The binder, a nanobody, covered a patch of an MPN domain-containing protein from Pediococcus made up of helix faces, a short strand and neighboring loops, including the target's C-terminal tail. All structures and binding effects here are model predictions, not experimental findings.

Target sequence: MKNKTPVKQIKTARRPFDEMAQYTNEELLQIFLSEELSSANQKKMIENFWRLVPDISLFALLYNSEKRQIFSDYPHLNRQFLACLELGRRVELAPHKIVGEIFGSRQIGEHLIHIQKSYRQERLTLLCLNTKNKIIFQKMIFKGGLNSATVHPREIFFEALRVSANKIMVTHNHPSGDVSPSQQDIQFTKRLKECGILMGIELLDHIITGTEAYYSFAEQHLI

Starting nanobody: QVQLQESGGGLVQAGGSLRLSCAASRSLSSSFIRNWYRQPPGMQRELVATIFSNDTTVYADSVKGRFTISRDRARNTVYLQMNSLKPEDTGVYYCNANRIRRRGLPDPSYWGQGTQVTVSS

Co-folded model of the target and the binder:
Amino acid sequence: MKNKTPVKQIKTARRPFDEMAQYTNEELLQIFLSEELSSANQKKMIENFWRLVPDISLFALLYNSEKRQIFSDYPHLNRQFLACLELGRRVELAPHKIVGEIFGSRQIGEHLIHIQKSYRQERLTLLCLNTKNKIIFQKMIFKGGLNSATVHPREIFFEALRVSANKIMVTHNHPSGDVSPSQQDIQFTKRLKECGILMGIELLDHIITGTEAYYSFAEQHLI
Amino acid sequence: QVQLQESGGGLVQAGGSLRLSCAASRSLSSSFIRNWYRQPPGMQRELVATIFSNDTTVYADSVKGRFTISRDRARNTVYLQMNSLKPEDTGVYYCNANRIRRRGLPDPSYWGQGTQVTVSS
């Protein structure tokens, strides 16, 4: 017996959603259990899940011993479930590739806050763009505070030339949350802009992120 | 709501000096960046100088070495010392305070009414 979970008809959606994102938590549990259990056993296991986890947000509060009891009648299935959850957590927390088009400093700046908020050290990241402002390459150039002894424009333009970038953007985080640029940040940005003019690879912006805020050199008319 | 008031503008001969002041009606938090802009006759408003909460300063190339931005936190006042003035420095000078960009929050920006600076040859 094959158990394809039917796709619900979505009459109000104008774009396709991720297939899994359309399902309720209950339906996701049913999908996971459908290959191995009868309908009655699925119901029993789902009921036990909600007994231990009355609200999905409370899962993180379970002790490991409680997690091992979610599907205790099926210890192999329980272990597979926990492994899938841990993989999902690692996928969500993995450093995200910054992709897509840059439409403006606010759009990319707000996105970068989200991506960079977990960094414990300053990280300088290069984004290389094509003529359409699509990100075609990214690389972390340096961890640690910016200064001329640790980051030189040649390191930026080496990577930009290697990928035939039309334009570049740079970004770094301040773990303190204060997005005010240092004097070194300002000097580096000016130097990088000047080199970009000479190389024909424009620096579009330098974005500094904190935990809830960003600073854009372009928005503040410093480049 | 914050009000910014410029003062210290006027007519000065080329090579002269002026000091502009921008008083804020109350203290502004460290999340605000303080700026001076100017609008030359018939032209767009342009950034002249910035002072950040960490006291880092930035200047437009056209004024670097001649202008100095500073502040007095106790008086809620930001200054622009303008030396070696040139006729091309003529314009209306505005002070500005804008909050750094924060996710999901408004970005208030406060402007003074402006003070005229005229540099004669």

Residues are numbered sequentially along each chain, not by an antibody scheme. Mutations always refer to the binder.

## Round 1: Ser53His

For the Ser53His variant, predicted binding stayed about the same. In CDR2, serine had hydrogen-bonded to target Ser180, whereas histidine only grazed Asp178 and Ser180, suggesting that the bond was dispensable. Ser53 stayed.

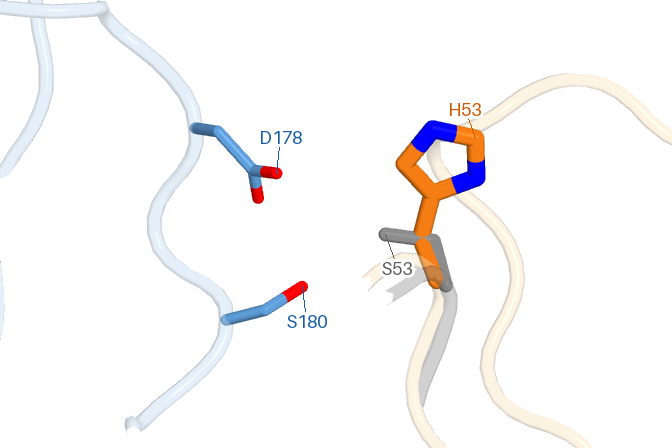
Ser53His near target Asp178 and Ser180, with the old side chain gray, the new one orange and target residues blue. Only one of the repeated predictions is pictured each time, with dashes for its possible hydrogen bonds; some don't hold up in repeat predictions, and the text doesn't count them.

## Round 2: Thr57His

Thr57His: no real change in predicted binding. This CDR2 position went from brushing target Gln183 and Ile186 to bonding with Gln183 through its backbone, which requires no particular side chain. The mutation was not kept.

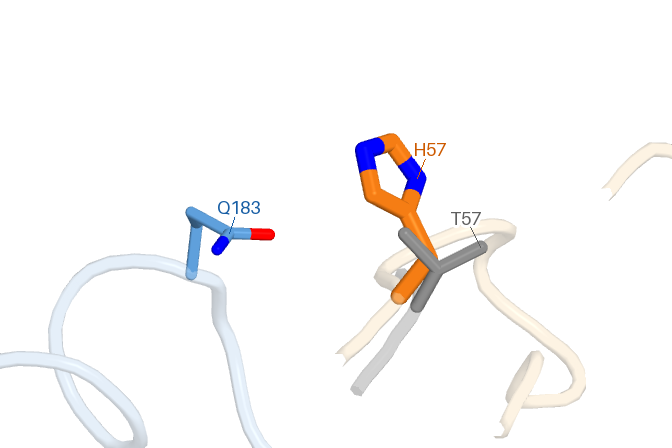
Thr57His beside target Gln183.

## Round 3: Thr56Ser/Arg103Leu

The predicted effect of Thr56Ser/Arg103Leu was favorable, and both were carried forward. Ser56 gave up threonine's packing but hydrogen-bonded to the backbone of target Gln183 as well as Pro181. In CDR3, Leu103 retained the backbone bond to target Glu212 and packed against Glu110, Ile113 and Glu212, without arginine's positive charge near Lys117. Relieving that repulsion may have helped, though neither mutation was tested alone.

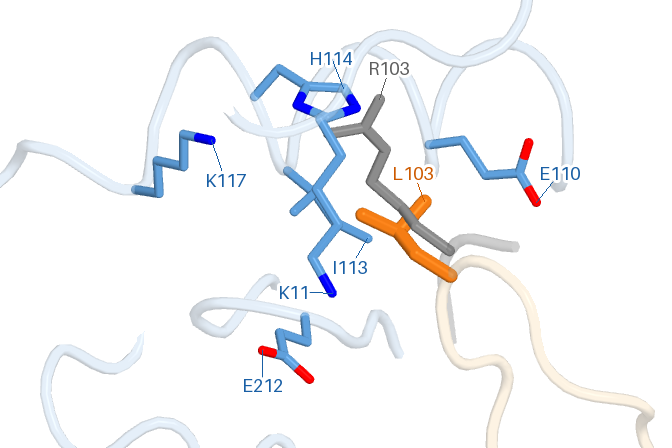
Arg103Leu among target Glu110, Ile113, Lys117 and Glu212.

## Round 4: Val58Trp

Introducing Val58Trp lowered predicted binding sharply. Valine, in CDR2, had rested on target Ile186 and Leu222. The mutant was modelled in a different pose, with tryptophan against target Asp55 and Leu58, so the result said little about its fit at the original site. It was discarded.

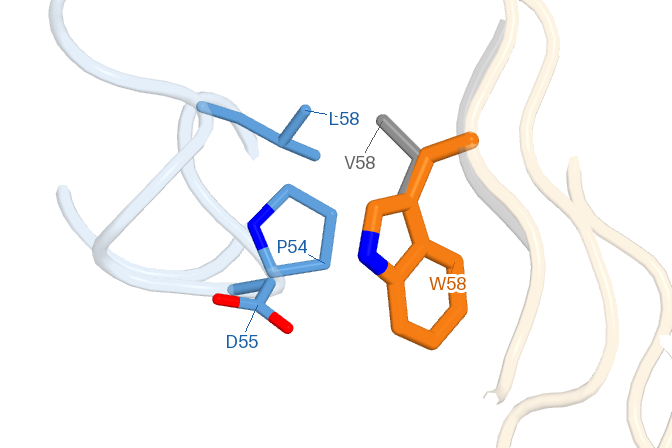
Val58Trp near target Pro54, Asp55 and Leu58, with the old binder laid onto the new pose.

## Round 5: Thr50Asn/Arg101Asn

With Thr50Asn/Arg101Asn, the binder was predicted to bind less readily than the best design so far, and both were dropped. Asn50 in CDR2 barely reached target Leu222, where threonine had made no steady contact. In CDR3, Asn101 hydrogen-bonded to target Arg106, Tyr214 and Glu219 but lost arginine's salt bridge to Glu219 and some packing. Either mutation could have been responsible.

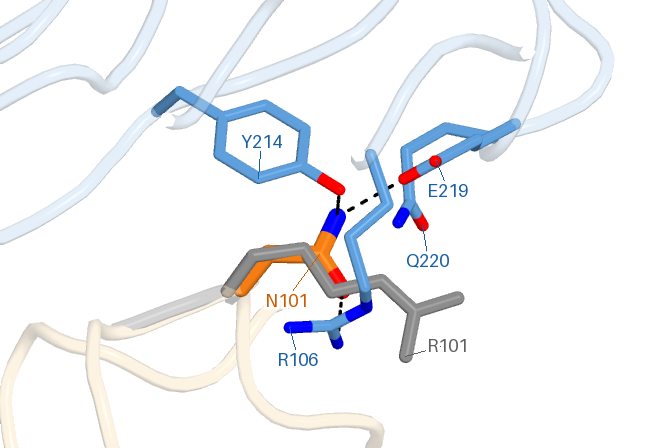
Arg101Asn with target Arg106, Tyr214 and Glu219.

## Round 6: Ser56Ile

For the Ser56Ile variant, binding probably deteriorated. Isoleucine packed on target Gln183 but had no hydroxyl to bond with the backbone of Pro181 and Gln183, and neighboring binder residues 54 and 57 lost contacts too. A bulky hydrocarbon seemed a poor match for this polar spot, and Ser56 remained.

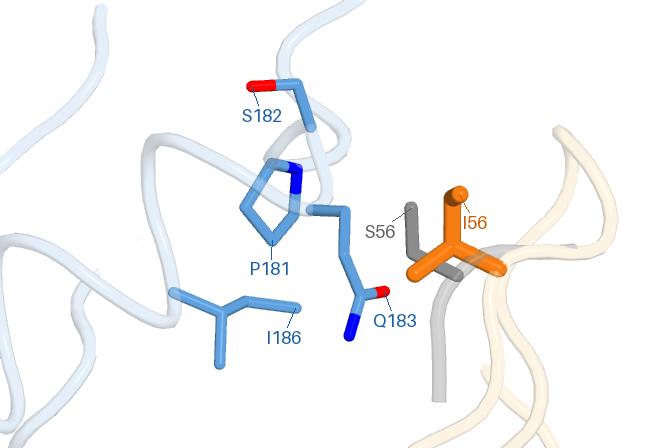
Ser56Ile against target Pro181, Ser182 and Gln183.

## Round 7: Thr57Ile/Arg101His

Thr57Ile/Arg101His: a better binder by prediction, and both were kept. Position 57 made the same backbone bond to target Gln183 before and after. His101 gave up the Glu219 salt bridge, but hydrogen-bonded to and packed against target Arg106 and Glu110 while keeping its hold on Tyr214. A largely neutral ring plausibly suited Arg106 better than another positive charge, although Ile57 may have contributed.

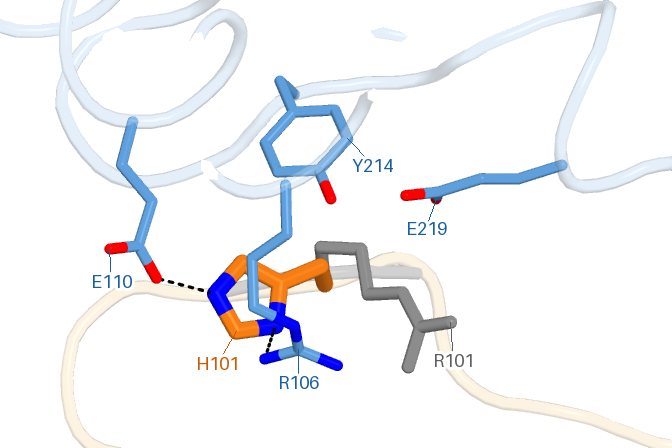
Arg101His among target Arg106, Glu110, Tyr214 and Glu219.

## Round 8: Asn54Thr

The computed effect of Asn54Thr was detrimental. In CDR2, threonine still touched target Ser180 but lost asparagine's hydrogen bond to the Pro181 backbone, perhaps for lack of reach. Binder Phe52 and Ser56 also shed contacts, so Asn54 was retained.

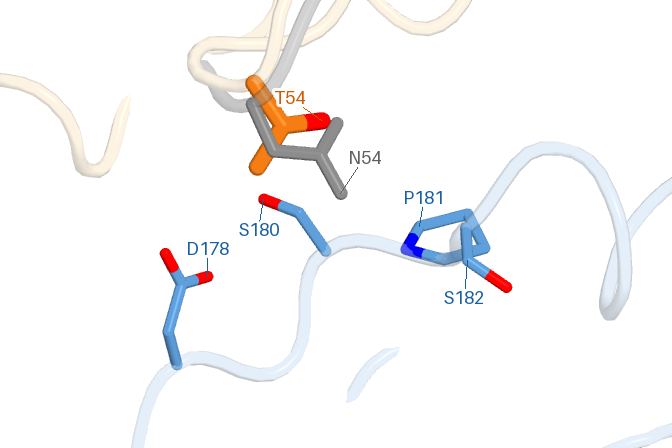
Asn54Thr beside target Ser180 and Pro181.

## Round 9: Phe52Tyr/Ile100Gln

Introducing Phe52Tyr/Ile100Gln greatly reduced predicted binding, and neither was kept. Tyr52 in CDR2 gained a hydrogen bond to target Tyr215 but lost touch with Leu222. Gln100 in CDR3 stayed on target Val179 and traded packing on Tyr215 for a bond to Ser180. Both put polar groups into a largely hydrophobic area, where the new bonds may not have repaid the cost of shedding water.

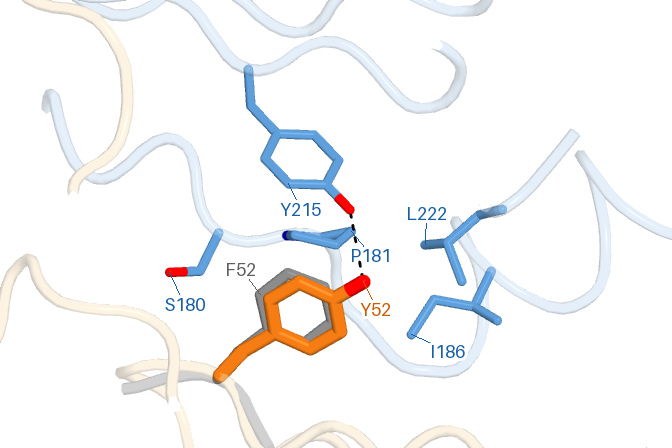
Phe52Tyr among target Pro181, Ile186, Tyr215 and Leu222.

## Round 10: Ser56Leu/Leu103Tyr

Carrying Ser56Leu/Leu103Tyr, the binder was expected to bind far less readily, and the pair was dropped. Leu56 replaced serine's hydrogen bonds with packing on target Gln183 and Ile186. Tyr103 kept the backbone bond to target Glu212 but no longer packed on that residue or Ile113. Both side chains may have been too large.

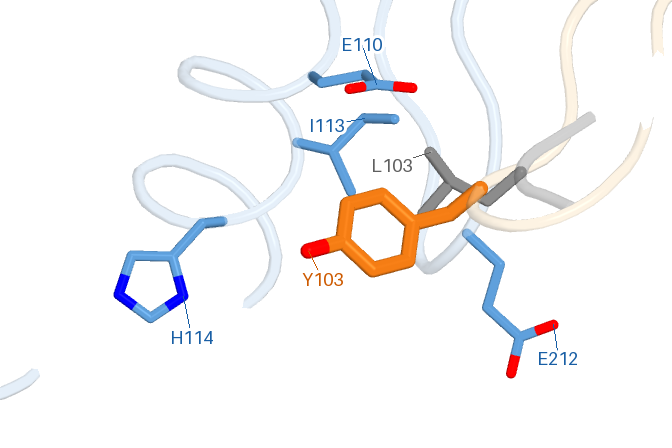
Leu103Tyr near target Glu110, Ile113 and Glu212.

## Round 11: His101Lys

For the His101Lys variant, predicted binding worsened. Lysine restored the salt bridge to target Glu219, but put a positive charge back beside Arg106 and lost histidine's hydrogen bonds to Arg106 and Glu110. The salt bridge apparently could not compensate, so His101 stayed.

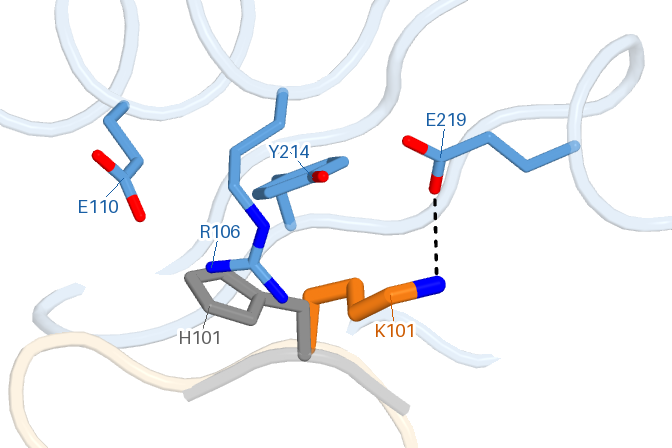
His101Lys with target Arg106, Glu110, Tyr214 and Glu219.

## Round 12: Ile33Val/Ser56Val

Ile33Val/Ser56Val: essentially no change in computed binding, and neither was adopted. Val33 in CDR1 lost isoleucine's contacts with target Tyr215 and Gln220, while Val56 swapped hydrogen bonds for packing on Ser182 and Gln183. Binder framework residues Tyr37 and Leu47 picked up target His221, but they had also done so in round 10, so the contacts did not readily explain this tolerance.

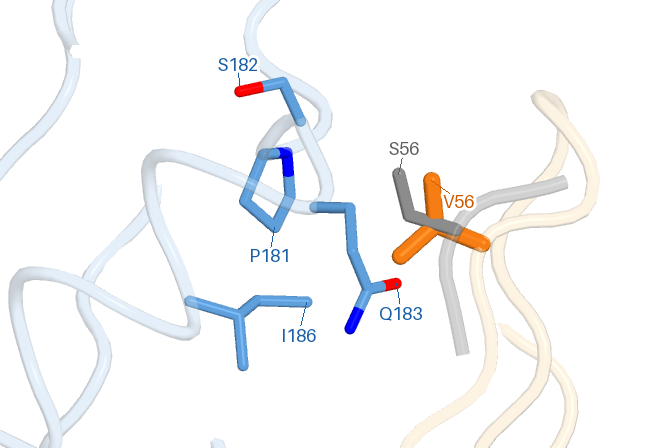
Ser56Val beside target Pro181, Ser182 and Gln183.

## Round 13: Ser53Asn/Ser56Thr

The predicted effect of Ser53Asn/Ser56Thr was neutral, and both serines stayed. Asn53, like histidine earlier, lost the bond to target Ser180. Thr56 kept the bond to the Pro181 backbone and replaced the one to Gln183 with packing along that stretch. Position 56 seemed to accept small side chains generally.

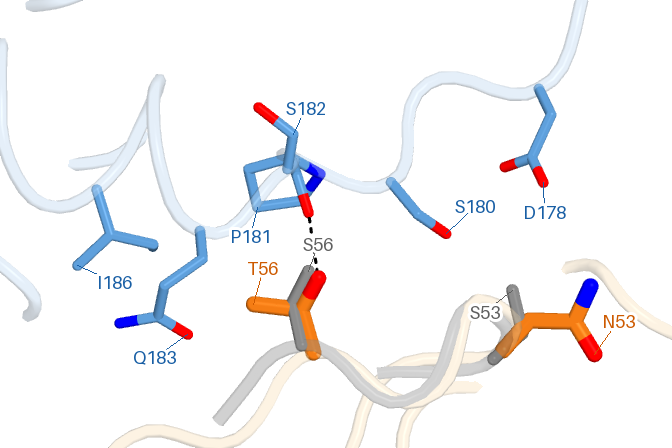
Ser56Thr and Ser53Asn along target Asp178, Ser180, Pro181 and Gln183.

## Round 14: Val58Trp

Introducing Val58Trp, now alongside Ile57 and His101, raised predicted binding, and it was kept. The pose held: tryptophan packed on target Ile186 and Leu222 as valine had, and added a hydrogen bond to the Leu222 backbone. Binder Leu47 also gained contact with target His221, and binder Lys64 no longer sat near the like-charged Lys190. The indole's broad face and NH donor likely suited this site, though the contacts did not reveal why the pose had shifted in round 4.

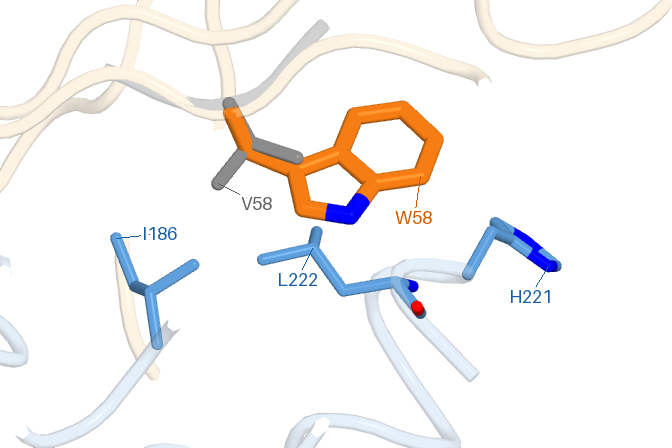
Val58Trp with target Ile186, His221 and Leu222.

## Round 15: Thr50Leu/Arg102Phe

With Thr50Leu/Arg102Phe, the binder was predicted to bind less readily, and neither was kept. Leu50 packed on target Leu222, which threonine had only grazed, and Phe102 in CDR3 added Glu212 to arginine's contact with Ala213. However, binder Leu47, Phe52 and Ile100 lost packing on target His221, Leu222 and Tyr215, respectively. The new contacts may have displaced more useful ones.

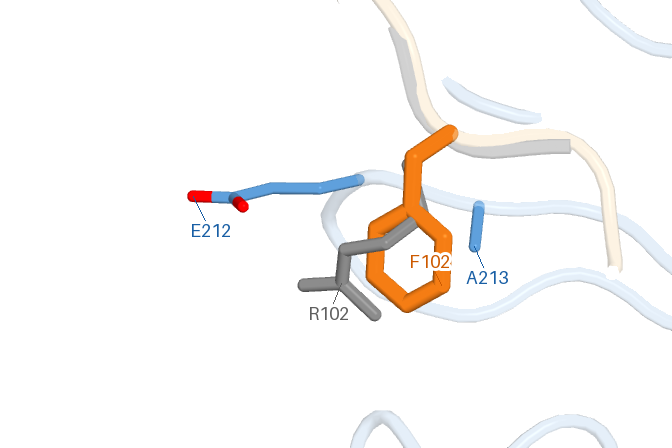
Arg102Phe beside target Glu212 and Ala213.

## What the target wants from a binder

The best design came from round 14 and carried Thr56Ser/Thr57Ile/Val58Trp/Arg101His/Arg103Leu. It was predicted to bind far better than the starting nanobody, with a confidently modelled interface.

Final sequence: QVQLQESGGGLVQAGGSLRLSCAASRSLSSSFIRNWYRQPPGMQRELVATIFSNDSIWYADSVKGRFTISRDRARNTVYLQMNSLKPEDTGVYYCNANRIHRLGLPDPSYWGQGTQVTVSS

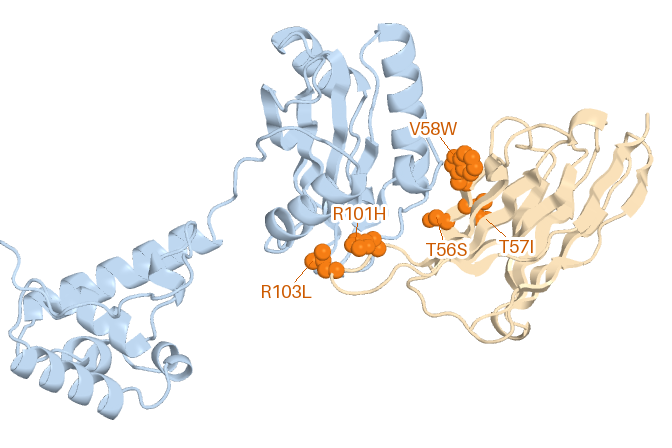
The final complex, with the target pale blue, the binder pale orange and side chains that differ from the start as orange spheres.

The predictions favored hydrophobic side chains over target Val179, Pro181, Ile186, Tyr215 and Leu222, supplied by binder Phe52, Ile100 and, in the later background, Trp58. Along the target's Pro181 to Gln183 backbone, they favored Asn54 as a hydrogen-bond donor and a small residue at 56, with serine, threonine and valine all tolerated. Binder position 53 was permissive.

In CDR3, the favored arrangement paired the binder's backbone with target Tyr214 and Glu212, with His101 between target Arg106 and Glu110 and Leu103 against Ile113. Salt bridges from binder Asp61 to target Lys190 and from binder Asp107 to target Arg106 were present in both the starting and final designs, but were never probed.

The predictions argued against lysine at 101, threonine at 54 and bulky hydrophobic residues at 56. On evidence from paired mutations only, they also disfavored polar groups at 52 and 100, tyrosine at 103 and added bulk at 50 and 102. A new hydrogen bond or salt bridge was no guarantee of better predicted binding when it came at the cost of existing contacts.